Substitutions in a minibinder against a Desulfovermiculus pyridoxamine 5'-phosphate oxidase family protein

The binder covered a surface of strands, bordered by loops and short stretches of helix, on a pyridoxamine 5'-phosphate oxidase family protein from Desulfovermiculus. This surface mixed nonpolar side chains with polar and charged groups.

Target sequence: MQIQDLPLEPRKREPSGEQEKAFLDRIRSFLGEQRTLILATCQDSVPTCNLMSFAPVPDGFSLVLVTPENSRKSKTLHRNGNVSLLVMDKAALAQDLKNGTAVTLNGRARAVVDQERLDLAEVFIRRNPDLEAFARHDQSTLFRIDIHHLVAVTNFQELTELTIQS

Starting binder, 70 residues: GSSSDSDSRAQKLAQLMAKILIKALQSEEFQQAYDSINKKTFEGAEKLEELNDKVGAKAEEEAIKIMDES

Predicted starting complex, target first:
Amino acid sequence: MQIQDLPLEPRKREPSGEQEKAFLDRIRSFLGEQRTLILATCQDSVPTCNLMSFAPVPDGFSLVLVTPENSRKSKTLHRNGNVSLLVMDKAALAQDLKNGTAVTLNGRARAVVDQERLDLAEVFIRRNPDLEAFARHDQSTLFRIDIHHLVAVTNFQELTELTIQS
Amino acid sequence: GSSSDSDSRAQKLAQLMAKILIKALQSEEFQQAYDSINKKTFEGAEKLEELNDKVGAKAEEEAIKIMDES
Repeated sequence: MQIQDLPLEPRKREPSGEQEKAFLDRIRSFLGEQRTLILATCQDSVPTCNLMSFAPVPDGFSLVLVTPENSRKSKTLHRNGNVSLLVMDKAALAQDLKNGTAVTLNGRARAVVDQERLDLAEVFIRRNPDLEAFARHDQSTLFRIDIHHLVAVTNFQELTELTIQS
Repeated sequence: GSSSDSDSRAQKLAQLMAKILIKALQSEEFQQAYDSINKKTFEGAEKLEELNDKVGAKAEEEAIKIMDES
């Protein structure tokens, strides 16, 4: 793996107005095309990364994930809901970010219960039908992640950074 | 937010872990393990979670080693 092939000297772009809306729509479309992401959680300044299936939530700028309620991941998220997520298309994955799109999302995770859990389970299952039993199981915890910051890197190593106000 | 210096190191470490994880996901070993899991049951989804956690832990260990050596 070539760690040094991404000179991330960011030319920071902070789009506003119509540019921001167009950018967010593009990111939503991108997220809608992906099925998995890499979730980074952090406890005591030690990050952990895991591959997770996900689904974008139709309202707001949020994602839903599922994990067993007794997992280390669930315990970590309950203690520290701050997360980072990496979503990549096939081109970025295959070519080590030289082509394609990679998006880093920062957000806050919260466990969902009651009707919200039932609704988000349906959202998750629609995108991940082979995980239906997992999503519906009462020993699974669903987390909603509300995104507040993102950085996208595209084919030309153009970096776009946006803080999402809620 | 968090402190920008502490967040910067954690962010760099997470990015390095993600790169290592991506390479691991492309491996024949991972692909065979992933394909062998029955994802239509809760038990199978738990095994998938365990597989993902093991790969993540290995990526974390490797990333920390690389960060400490540079």

All structures and binding changes described here were computed predictions, not experimental observations.

Binder helix 1 lay across target I38, P47, C49 and L51 and reached L93. A binder loop met target F134 and H137, while helix 3 contacted target N50, T67, P68 and K73. Each step modified the reference, meaning the best design up to that point.

Step 1. The binder ranked worse with L to F at position 13, A to S at 14, L to W at 25 and T to M at 41. In helix 1, L13 had rested on target P47 and L25 on target L51. Larger aromatic rings may have fitted poorly, but the variant could not be placed reliably, so the cause remained open.

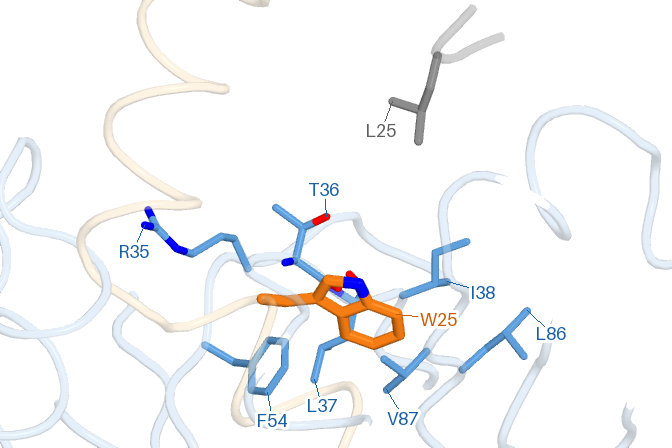
L to W at position 25, overlaid on the earlier pose, with the old side chain gray, the new one orange and target residues, including I38, F54 and L86, blue. Each close-up shows one of several predicted models, with close polar atoms joined by dashes; the text counts only contacts that most of the models share.

Step 2. Together, L to K at position 25, Q to E at 26, E to Q at 46 and E to D at 60 were predicted to be harmless. K25 still lay against target L51, plausibly through the hydrocarbon part of lysine. Position 26 lost its hydrogen bond to the backbone of target L93. With no gain, the reference was retained.

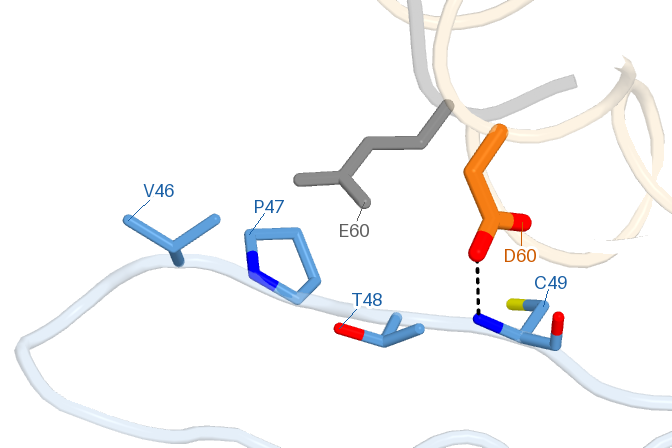
E to D at position 60, with target V46, P47, T48 and C49.

Step 3. A to M at position 45 left the ranking about level and was not kept. This helix 3 alanine had contacted target F134, and methionine reached target L131 as well. Binder N52, however, lost its packing against target L51, which may have offset the added contact.

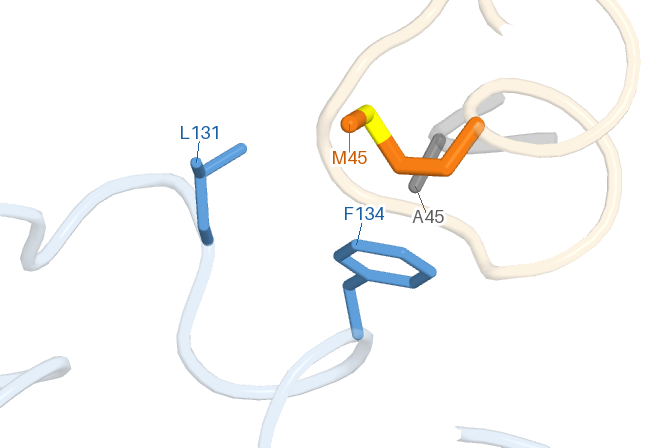
A to M at position 45, with target L131 and F134.

Step 4. K to Y at position 40 with E to K at 49 was predicted to diminish binding. E49 in helix 3 had formed a hydrogen bond with target T67 and a salt bridge with target K73. No dependable complex emerged, but placing a positive charge beside K73 was a likely liability.

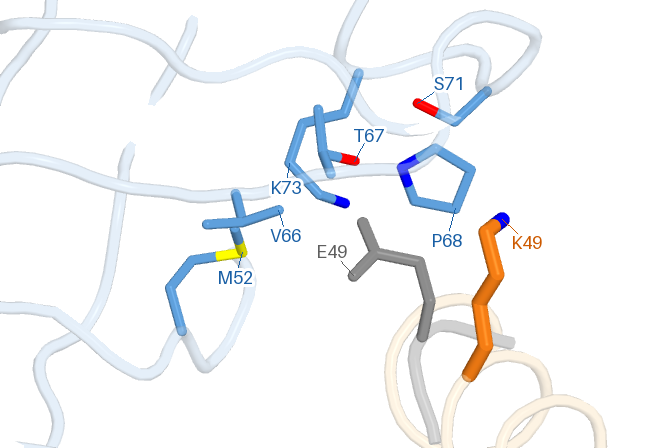
E to K at position 49, overlaid on the earlier pose, with target T67, P68 and K73.

Step 5. Combining Q to E at position 26, A to K at 45, E to L at 46 and E to T at 49 ranked worse. The binding arrangement became uncertain. Short, neutral threonine could not reproduce the salt bridge to target K73, although the other substitutions may also have contributed.

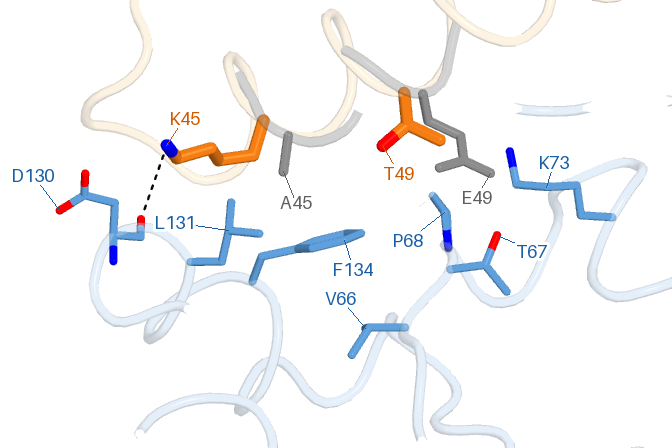
E to T at position 49 and A to K at 45, with target T67, K73, L131 and F134.

Step 6. A to I at position 14 and G to A at 56 were predicted to boost binding, and both entered the reference. In helix 1, A14 had only grazed the target, whereas I14 packed against target P47. A56 remained in light contact, now with target T48, C49 and N50, and may have steadied helix 3, since alanine favors helices more than glycine does. Binder K40 also gained contact with target D130.

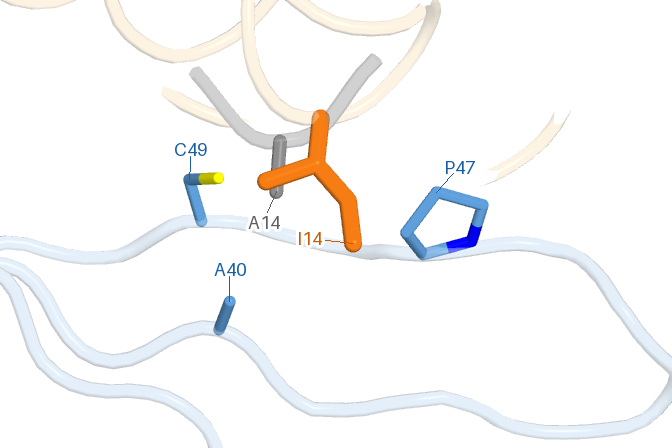
A to I at position 14, with target A40, P47 and C49.

Step 7. On its own, F to V at position 42 was predicted to be harmful. This loop phenylalanine had lain against target F134, H137 and Q139, and the variant had no well-defined placement. Valine was probably too short to cover that patch.

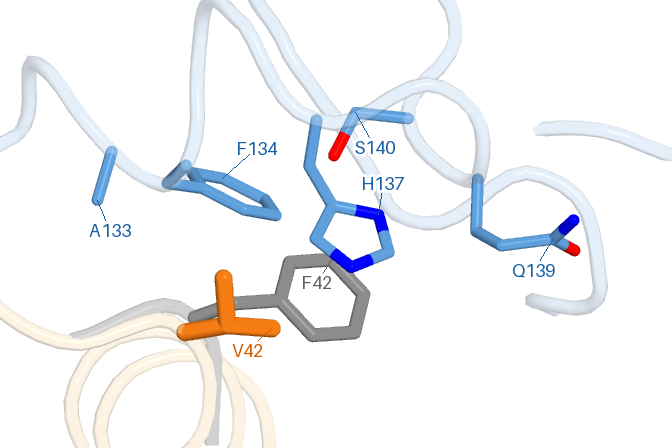
F to V at position 42, with target F134, H137 and Q139.

Step 8. L to F at position 21 paired with A to V at 56 ranked worse. L21 in helix 1 had fitted against target I38, C49 and N50, with binder A56 near the same strand. Extra bulk may have crowded this region, though the model gave no trustworthy geometry to confirm it.

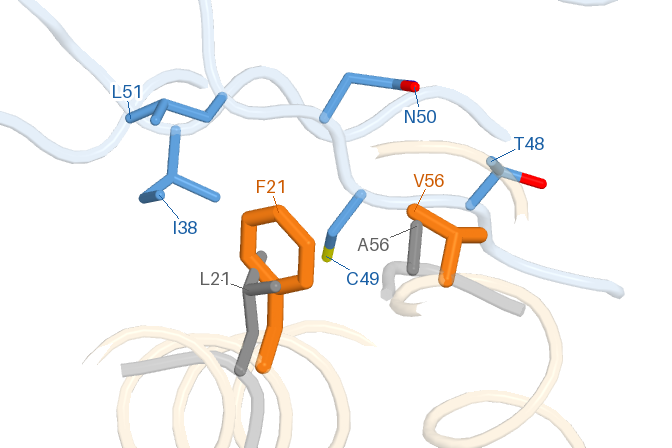
L to F at position 21 and A to V at 56, with target I38, C49 and N50.

Step 9. M to Q at position 17 was predicted to boost binding greatly and was carried forward. Methionine in helix 1 had packed along target P47, T48 and C49. Glutamine kept the C49 contact and hydrogen-bonded to the backbone of P47 and C49. Its amide probably satisfied exposed strand groups that methionine could only cover. Elsewhere, binder E60 gained a hydrogen bond to target T48, and binder E49 reached target F134.

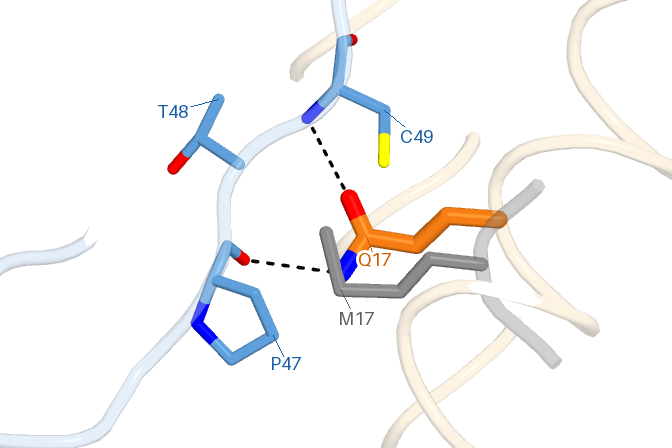
M to Q at position 17, with target P47, T48 and C49.

Step 10. K to D at position 39 was predicted to be harmless, but was not adopted. The loop lysine had touched target D130 and L131. Aspartate kept the L131 contact while bringing a like charge near D130, and the contacts did not explain why this cost so little.

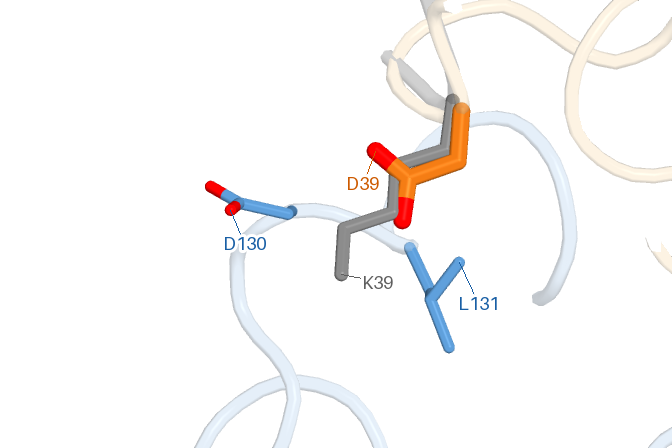
K to D at position 39, with target D130 and L131.

Step 11. With F to M at position 42 and E to R at 49, the design ranked far worse. It could not be positioned with confidence. The pair removed the ring next to target F134 and H137 and reversed the charge facing target K73, and either change could have been responsible.

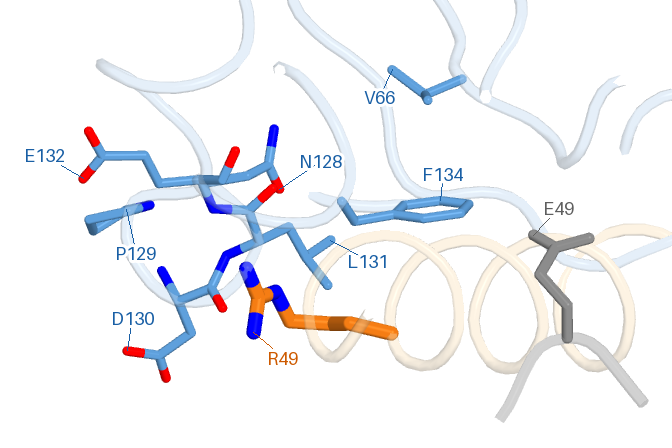
E to R at position 49, overlaid on the earlier pose, with target V66, D130, L131 and F134.

Step 12. T to F at position 41 and E to Y at 49 were predicted to diminish binding sharply. T41 in the loop had only brushed target A133, so losing the carboxylate that engaged target T67 and K73 seemed the likelier cause. The new contacts could not be determined.

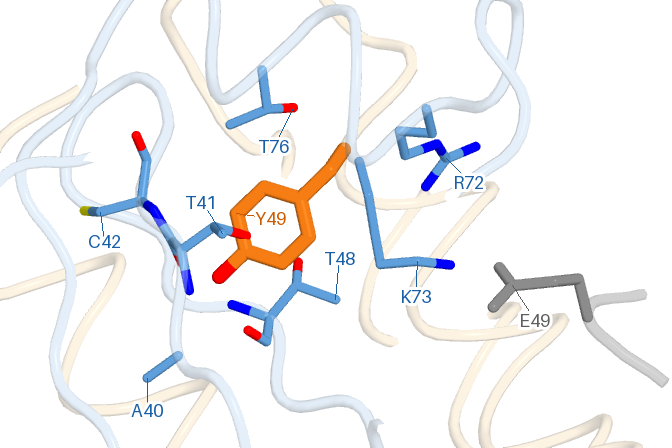
E to Y at position 49, overlaid on the earlier pose, with target T48, R72, K73 and T76.

Step 13. A variant carrying A to Y at position 10, L to Y at 21, F to L at 42 and D to T at 53 ranked far worse. No reliable pose was obtained. Possible causes included crowding by tyrosine near target I38 and removal of the salt bridge from binder D53 to target K73.

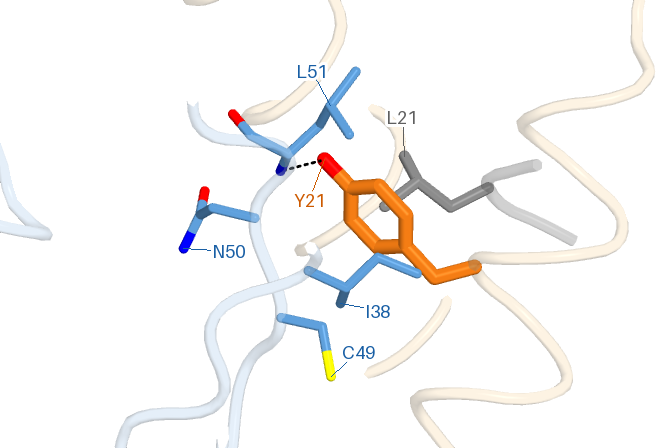
L to Y at position 21, with target I38, C49, N50 and L51.

Step 14. K to F at position 40 with E to A at 60 was predicted to be harmful. F40 contacted target D130, as lysine had. A60 in helix 3 lost the hydrogen bond to target T48 and made no lasting contact, which suggested that position 60 accounted for the decline.

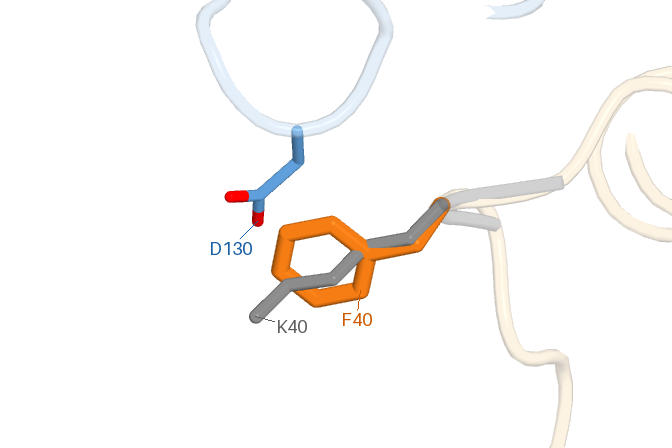
K to F at position 40, with target D130.

Step 15. E to F at position 46 and E to Q at 60 ranked better, giving a new reference. In helix 3, F46 turned a glancing contact with target P68 into packing, a common pairing of aromatic and proline rings. Q60 kept the hydrogen bond to target T48 and added one to the backbone of P47, presumably because an amide can donate where a carboxylate cannot. Binder N52 gained a hydrogen bond to target N50, while binder E49 lost its bond to target T67. Neither substitution was tested alone.

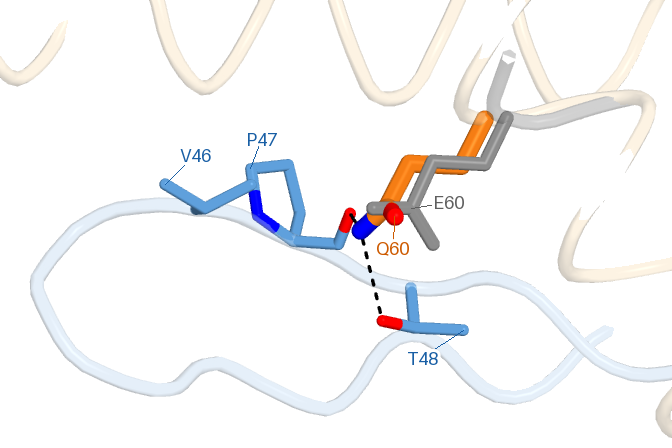
E to Q at position 60, with target V46, P47 and T48.

Step 16. The single substitution L to A at position 21 was predicted to be very harmful. Alanine lost leucine's packing against target I38, C49 and N50, probably leaving a gap in the interface. Gains between binder E49 and target T67, and between binder Q60 and target V46, did not compensate.

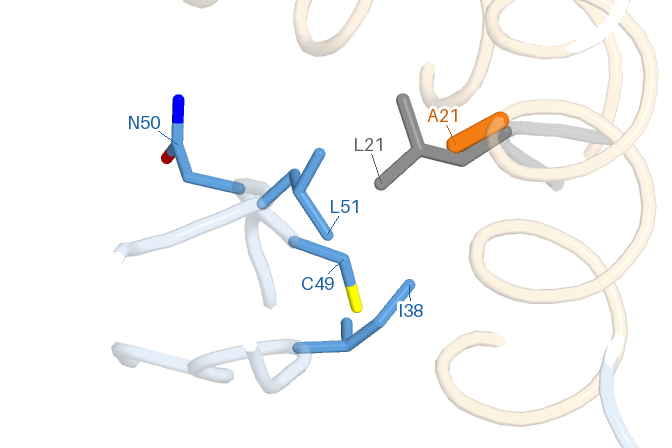
L to A at position 21, with target I38, C49, N50 and L51.

Step 17. K to V at position 19, E to A at 49, A to I at 56 and Q to N at 60 together ranked far worse. The variant's placement was unresolved. K19 had lacked stable target contact, so the likelier causes were the lost charge opposite target K73, added bulk near target N50 and a shorter reach toward target P47 and T48.

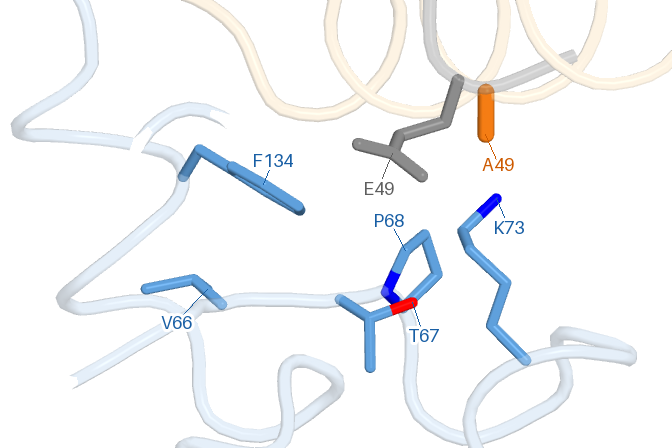
E to A at position 49, with target T67, P68, K73 and F134.

Step 18. A to I at position 10, A to V at 18, K to L at 39 and A to G at 45 were predicted to be helpful, and all were kept. In helix 1, marginal alanine contacts gave way to packing of I10 against target C42, S45 and P47, and of V18 against target I38. This fuller coverage may have driven the gain, though no substitution was isolated. L39 retained target D130 but not L131, and G45 only skimmed target F134. Binder F46 gained target F134 and H137 as binder F42 left F134. Binder E49 recovered its hydrogen bond to target T67, while binder N52 lost its bond to target N50.

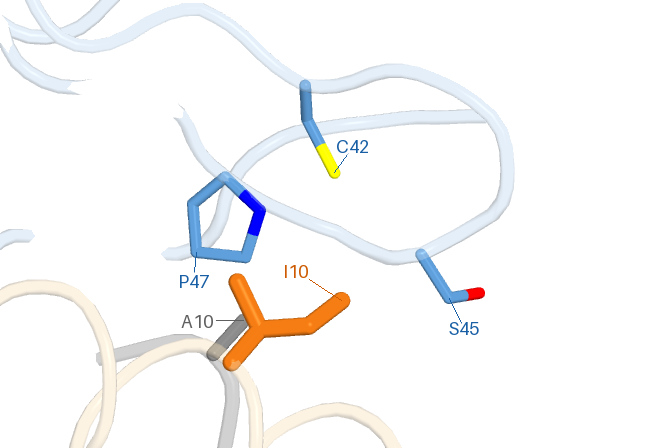
A to I at position 10, with target C42, S45 and P47.

Step 19. S to A at position 6 with F to L at 42 ranked about the same, and the reference stood. Position 6 lost a faint contact with target S45, while L42 kept target H137 and added A133. Leucine may have been tolerated here because it reaches farther than valine, or because binder F46 now covered target F134.

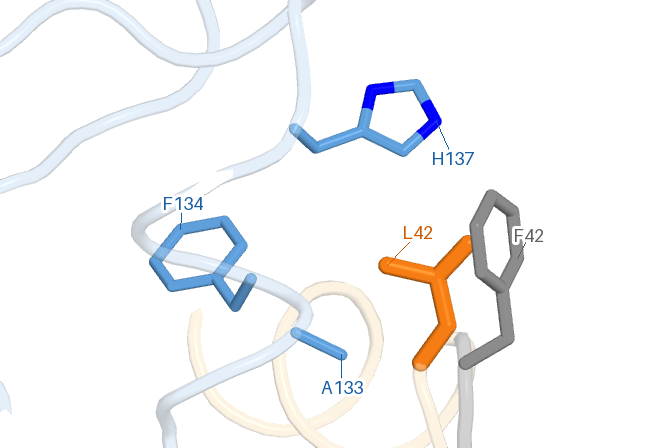
F to L at position 42, with target A133, F134 and H137.

The best design was that of step 18, which also carried the substitutions from steps 6, 9 and 15. It ranked far better than the start, and its interface was predicted with confidence.

Final binder: GSSSDSDSRIQKLIQLQVKILIKALQSEEFQQAYDSINLKTFEGGFKLEELNDKVAAKAQEEAIKIMDES

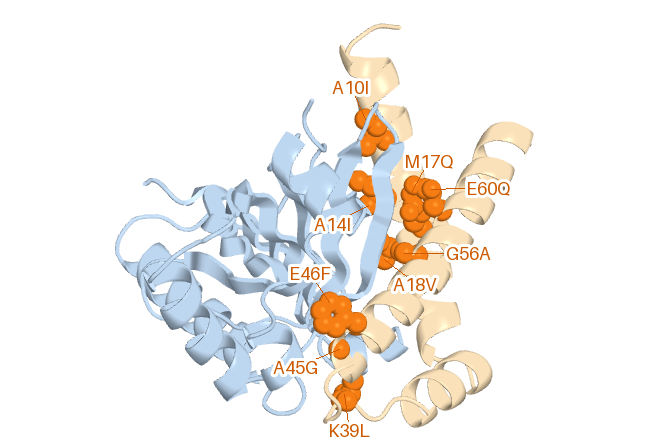
The final complex, with the target pale blue, the binder pale orange and side chains that differ from the start as orange spheres.

Overall, the predictions favored a binder that met the target strand from P47 to L51 with amides surrounded by aliphatic side chains. Binder Q17, N52 and Q60 hydrogen-bonded to its backbone, with Q17 giving the clearest individual gain. Leucine suited position 21, where alanine was costly and aromatic residues appeared only in poorer combinations. Binder I10, I14 and V18 extended the nonpolar coverage around target P47 and I38, while large hydrophobic residues at 42 and 46 covered target P68, F134 and H137.

The predictions also favored keeping acidic residues at binder positions 49 and 53, opposite target K73. Every variant that replaced either ranked worse, although each carried other substitutions. Valine at 42 was disfavored on its own, and combined substitutions argued against branched residues at 56 and against alanine or asparagine at 60.